# Side-chain swaps in a nanobody against ribosomal protein uL24

The target is large ribosomal subunit protein uL24.

Target sequence: MESGKLLKTKIRVGDNVVVISGASAGKRGKVLAINKEKGRVVVEGVNKRDKYLRPSQANPQGGKVNIEFPIHISNVMYFCDRCKKGTRIGIQVKDNNKTRVCKGCGKSIDK

Starting nanobody, numbered sequentially: EVQLVESGGGLVKPGGSLRLSCAASGFTFEGYRMAWFRQAPGKEREFVSAIDLGGSTTYADSVKGRFTISRDNAKNSLYLQMNSLRAEDTAVYYCAAGHVFNEDIYKIREWAYWGQGTLVTVSS

All structures and outcomes here are computed predictions, not laboratory measurements.

## CDR2 and the far end of CDR3

What does Gly54Ile do in the binder's CDR2?

Result: The rank is essentially unchanged. Glycine only grazes target Ser56, while isoleucine packs against it and adds a backbone hydrogen bond, to no evident advantage.

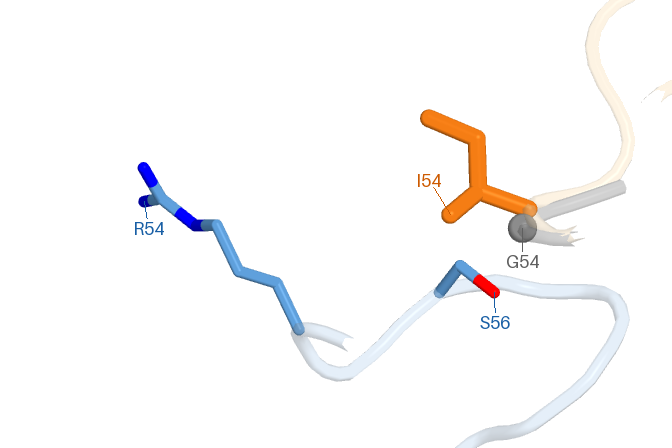
Gly54Ile near target Arg54 and Ser56, with the old side chain gray, the new one orange and target residues blue. Here and below, any dashes link polar atoms that lie close in one sampled model; the text counts only contacts that most of the models share.

How does Asn102Phe/Ala112Leu fare in CDR3?

Result: It ranks lower. Originally, Asn102 brushes target Ala33, while Ala112 rests on target Leu32 and hydrogen-bonds through its backbone to target Lys30. With both enlarged, the binder cannot be placed reliably, and either swap could be responsible.

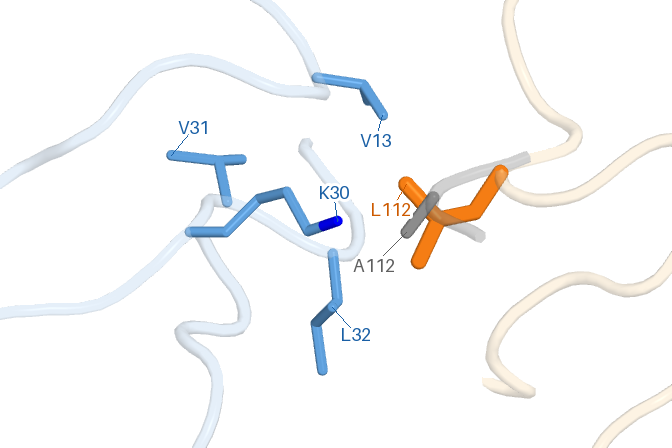
Ala112Leu among target Val13, Lys30, Val31 and Leu32.

What about Glu110Tyr/Tyr113Ser in the same loop?

Result: The pair is predicted to impair binding, and its position on the target is uncertain. Glu110 has only glancing contacts, but Tyr113 lies against target Lys30 and Leu32 and hydrogen-bonds to target Glu44. Losing that ring seems the likelier cause.

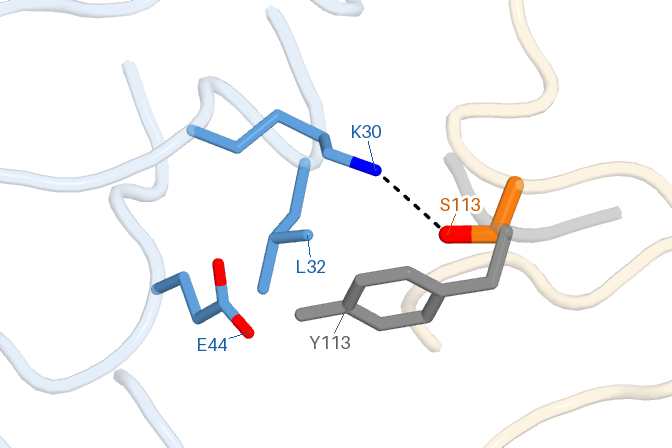
Tyr113Ser beside target Lys30, Leu32 and Glu44.

What happens with Ala112Phe alone?

Result: A weaker binder is expected. Alanine's fit against target Leu32 gives way to no dependable arrangement, suggesting little room for a large side chain, as the Leu112 candidate also hints.

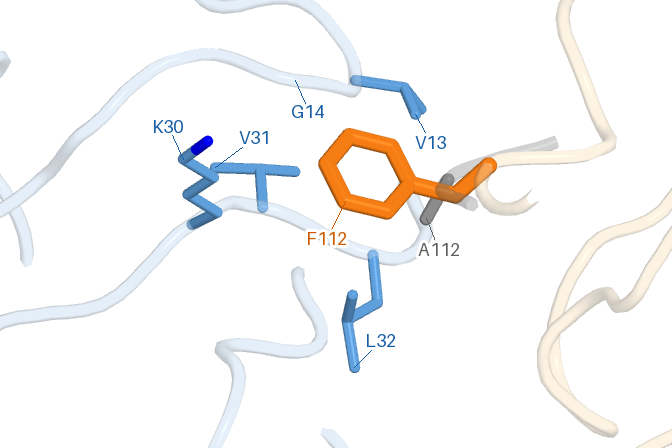
Ala112Phe near target Val13, Gly14, Lys30 and Leu32.

Does a positive charge in CDR2, Gly54Arg, matter?

Result: Predicted binding stays level. Arginine skims target Ser56, as glycine does, and reaches Gln57 and Ala58 without settling against them.

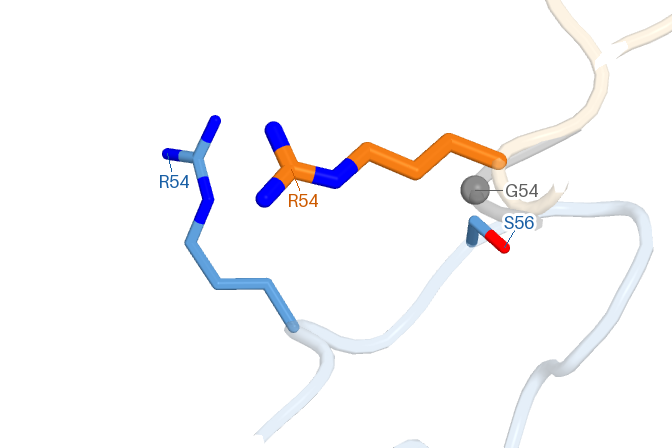
Gly54Arg beside target Arg54 and Ser56.

## CDR1 and the middle of CDR3

How does Gly31Tyr/Tyr32Leu/Phe101Ala compare?

Result: It brings a large predicted loss, with no trustworthy bound structure. The original CDR1 residues touch the target only lightly, whereas Phe101 in CDR3 sits against target Val42, Phe69 and Pro70. Taking its ring off this hydrophobic patch plausibly costs most, though that swap is not isolated.

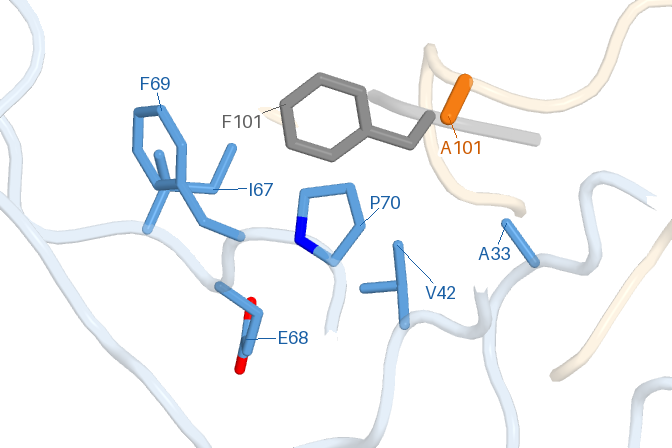
Phe101Ala facing target Val42, Glu68, Phe69 and Pro70.

What does Tyr106Ser do further along CDR3?

Result: This candidate ranks about the same. Neither residue keeps a lasting contact with the target, which probably makes this ring dispensable.

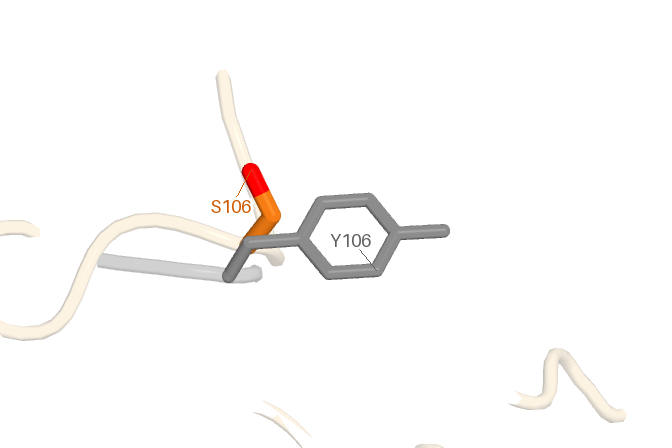
Tyr106Ser, with no target residue near enough to draw.

## The edges of the interface

What follows from Arg109Gln/Glu110Trp in CDR3?

Result: Expected affinity hardly moves. Gln109 removes a positive charge near target Arg12, Trp110 packs against target Val13 where glutamate only grazes, and binder Asn102 settles onto target Ala33. These favorable-looking changes leave the tie unexplained. The starting nanobody remains the best design so far.

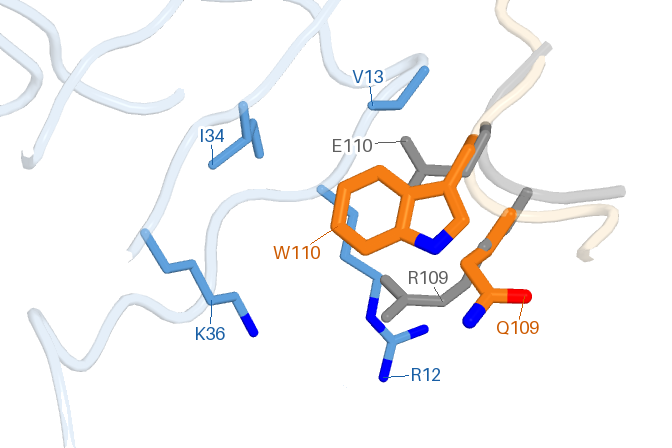
Arg109Gln/Glu110Trp near target Arg12, Val13, Ile34 and Lys36.

And Gly54Tyr/Glu110Asp, spanning CDR2 and CDR3?

Result: The pair is predicted to improve binding and is carried forward. Tyr54 spreads across target Leu53, Arg54 and Ser56, and binder framework residue Asn73 gains a hydrogen bond to target Asn59. Asp110, like glutamate, merely brushes target Val13 and Leu32. The broad ring may cover this target loop better than isoleucine or arginine, but neither swap is tested alone.

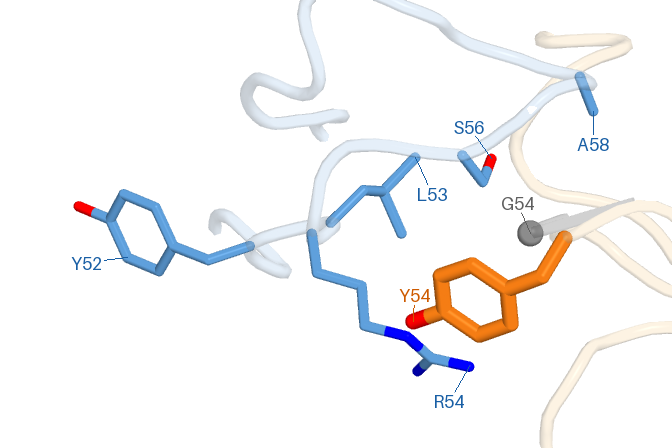
Gly54Tyr alongside target Leu53, Arg54 and Ser56.

What does adding Asn102Leu in CDR3 change?

Result: It ranks higher and becomes the best design so far. Leucine touches target Ala33 as lightly as asparagine does, so its own contacts do not explain the gain. Neighboring binder Glu103 now packs against target Asn35, perhaps reflecting a better-seated loop.

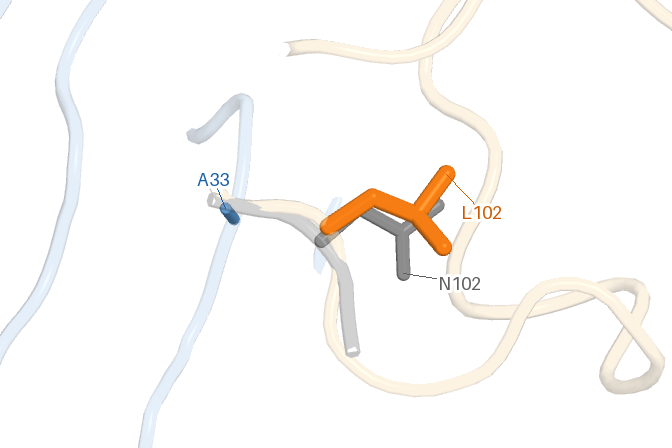
Asn102Leu next to target Ala33.

## CDR3 around target Val42 and Glu68

Where does Thr28Val/His99Tyr/Tyr113Gly land?

Result: It ranks far lower, and no reliable complex emerges. Beforehand, Thr28 in CDR1 rests on target Val65, while His99 nestles against target Leu32, Val42 and Glu68, hydrogen-bonding to that glutamate's backbone and side chain. Tyr113 also loses its ring, so the blame cannot be assigned to one swap.

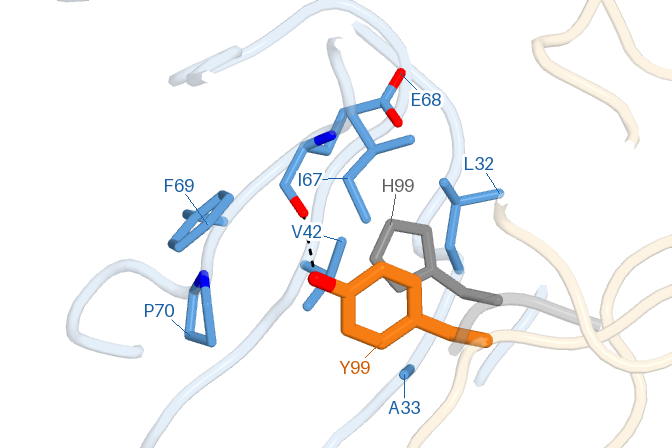
His99Tyr among target Leu32, Val42, Ile67 and Glu68.

What does His99Ile do by itself?

Result: It is expected to reduce affinity sharply. Isoleucine still meets target Leu32 and Val42, but its nonpolar side chain cannot hydrogen-bond to target Glu68. Binder Glu103 also loses its hold on target Asn35. New packing between binder Tyr113 and target Glu44 apparently cannot make up for these losses.

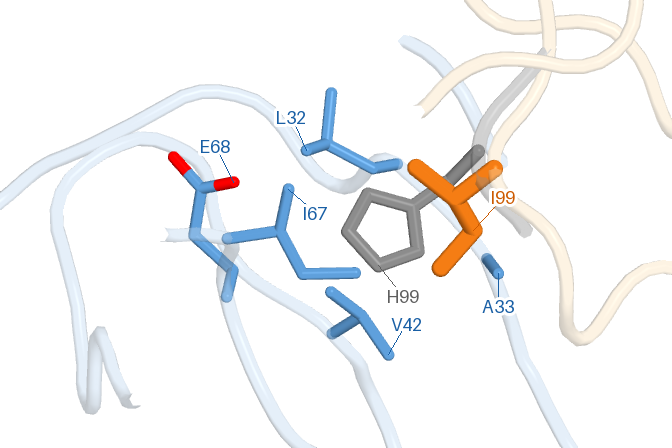
His99Ile beside target Leu32, Val42 and Glu68.

How does His99Ile/Phe101Trp/Ile108Pro fare?

Result: This is a predicted gain, and all three swaps are kept. Trp101 retains phenylalanine's packing against target Val42, Phe69 and Pro70 and adds a hydrogen bond to the backbone of target Glu68. Ile99 fits against target Leu32, Val42 and Glu68, while position 108 has no persistent contact before or after.

Since His99Ile alone ranks far lower, its companions make the difference. Tryptophan's ring NH plausibly takes over histidine's bond to the target backbone, though proline may also help by stiffening the loop.

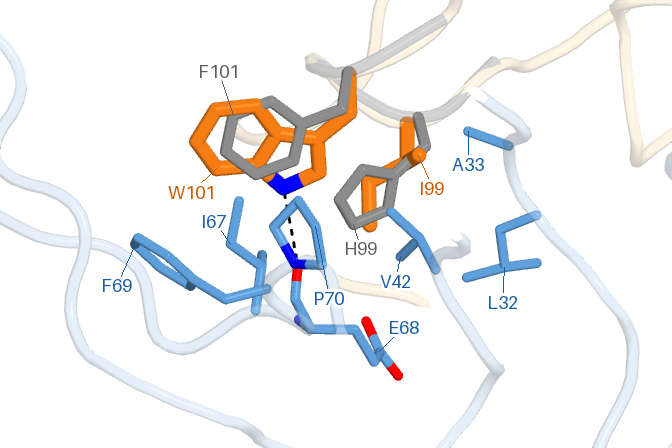
His99Ile/Phe101Trp facing target Leu32, Val42, Glu68, Phe69 and Pro70.

What comes of Tyr54Glu/Ile99His/Trp101Tyr?

Result: The combination is expected to be a weaker binder. His99 recovers its hydrogen bonds to target Glu68, but Tyr101 lacks the one tryptophan makes. Glu54 trades tyrosine's broad packing for a hydrogen bond to the backbone of target Arg54. Binder Leu53 gains packing, while binder Thr28 and Glu103 lose theirs, so the cost may be spread over several sites.

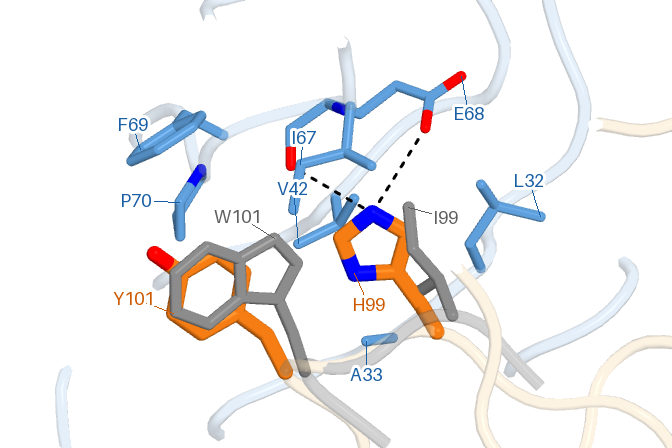
Ile99His/Trp101Tyr near target Val42, Glu68, Phe69 and Pro70.

What is the effect of Thr28Ile/Ile99Leu/Leu102Phe?

Result: It is predicted to impair binding severely. The swaps alter residues facing target Val65, Val42 and Ala33, respectively, and the new placement is too uncertain to interpret. Both candidates carrying Phe102 lose ground, although it never appears alone.

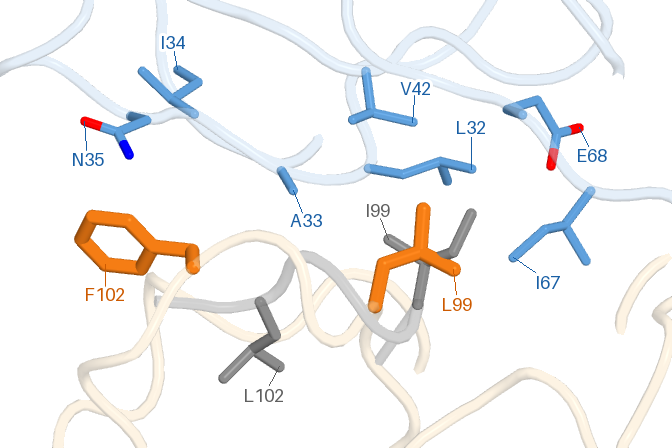
Ile99Leu/Leu102Phe near target Leu32, Ala33, Asn35 and Val42.

And Ile99Leu on its own?

Result: It ranks lower. Leucine keeps target Leu32 but exchanges Val42 and Glu68 for Ile67, while the backbone of binder Ala112 regains a hydrogen bond to target Lys30. Leucine and isoleucine are the same size, so where the side chain branches seems to matter.

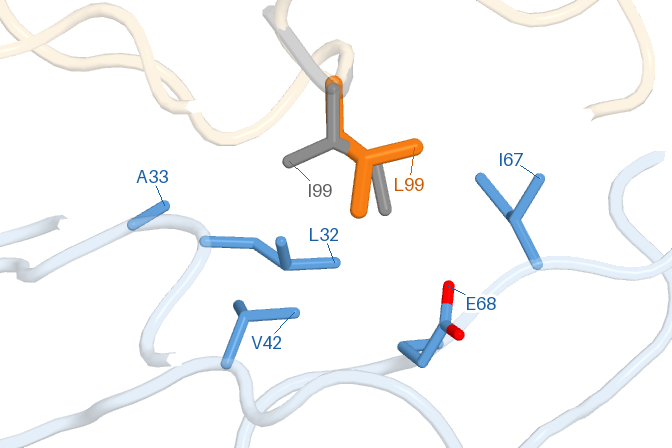
Ile99Leu among target Leu32, Val42, Ile67 and Glu68.

How does an aromatic ring, Ile99Tyr, suit this position?

Result: The predicted loss is large. Tyrosine keeps isoleucine's partners, adds target Ala33 and Ile67, and hydrogen-bonds to the backbone of target Glu68. Binder Tyr32 also bonds to that glutamate. However, binder Trp101 leaves target Phe69 and picks up Ala33 and Asn35, while binder Glu103 loses its packing on target Asn35. The bulky ring may displace its neighbors, outweighing the added contacts.

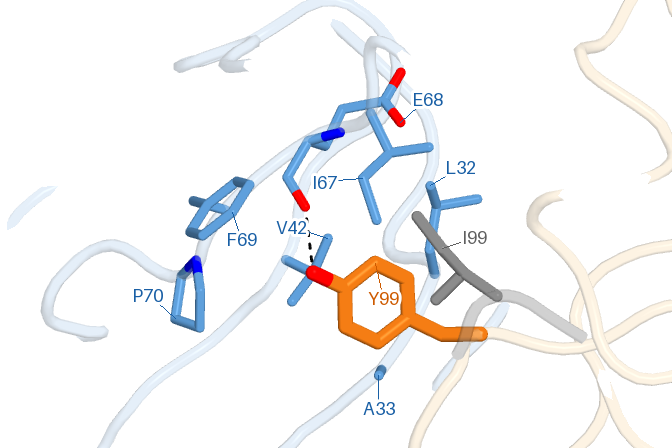
Ile99Tyr surrounded by target Leu32, Ala33, Val42, Ile67, Glu68 and Phe69.

## The whole interface

The best design overall carries Gly54Tyr/His99Ile/Phe101Trp/Asn102Leu/Ile108Pro/Glu110Asp. It ranks far higher than the start, and its interface is modelled with confidence.

Final sequence: EVQLVESGGGLVKPGGSLRLSCAASGFTFEGYRMAWFRQAPGKEREFVSAIDLYGSTTYADSVKGRFTISRDNAKNSLYLQMNSLRAEDTAVYYCAAGIVWLEDIYKPRDWAYWGQGTLVTVSS

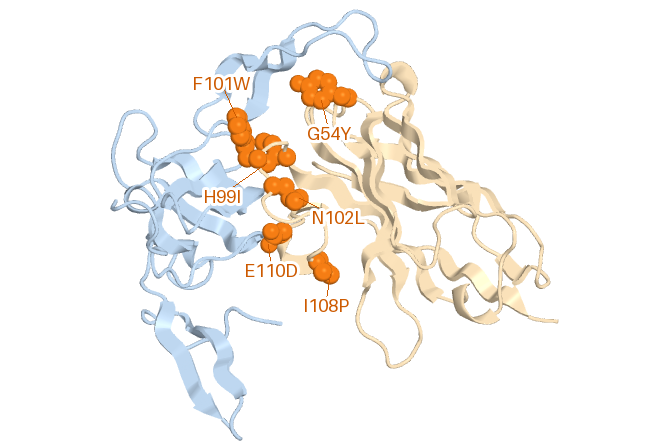
The final complex, with the target pale blue, the binder pale orange and side chains that differ from the start as orange spheres.

The predictions favor an interface centered on binder positions 99 and 101. Position 101 suits a large aromatic side chain over target Val42, Phe69 and Pro70, and the pair appears to need a hydrogen bond to the backbone of target Glu68. His99 can supply it, but the top-ranked arrangement has Trp101 do so beside Ile99, with Pro108 in the loop.

Around that center, the favored binder has a small Ala112 against target Leu32, Tyr113 combining packing with a bond to target Glu44, and leucine at 102 beside a Glu103 that holds target Asn35. In CDR2, Tyr54 offers a broad ring to the target loop from Leu53 to Ser56.

The predictions argue against bulk at 112, leucine or tyrosine at 99, and Ile99 without its accompanying swaps. Candidates that strip the ring from 101 or 113 also rank lower, though always alongside other changes. Positions 106, 109 and 110 look more forgiving, so the greatest care belongs with the joint fit of 99 and 101.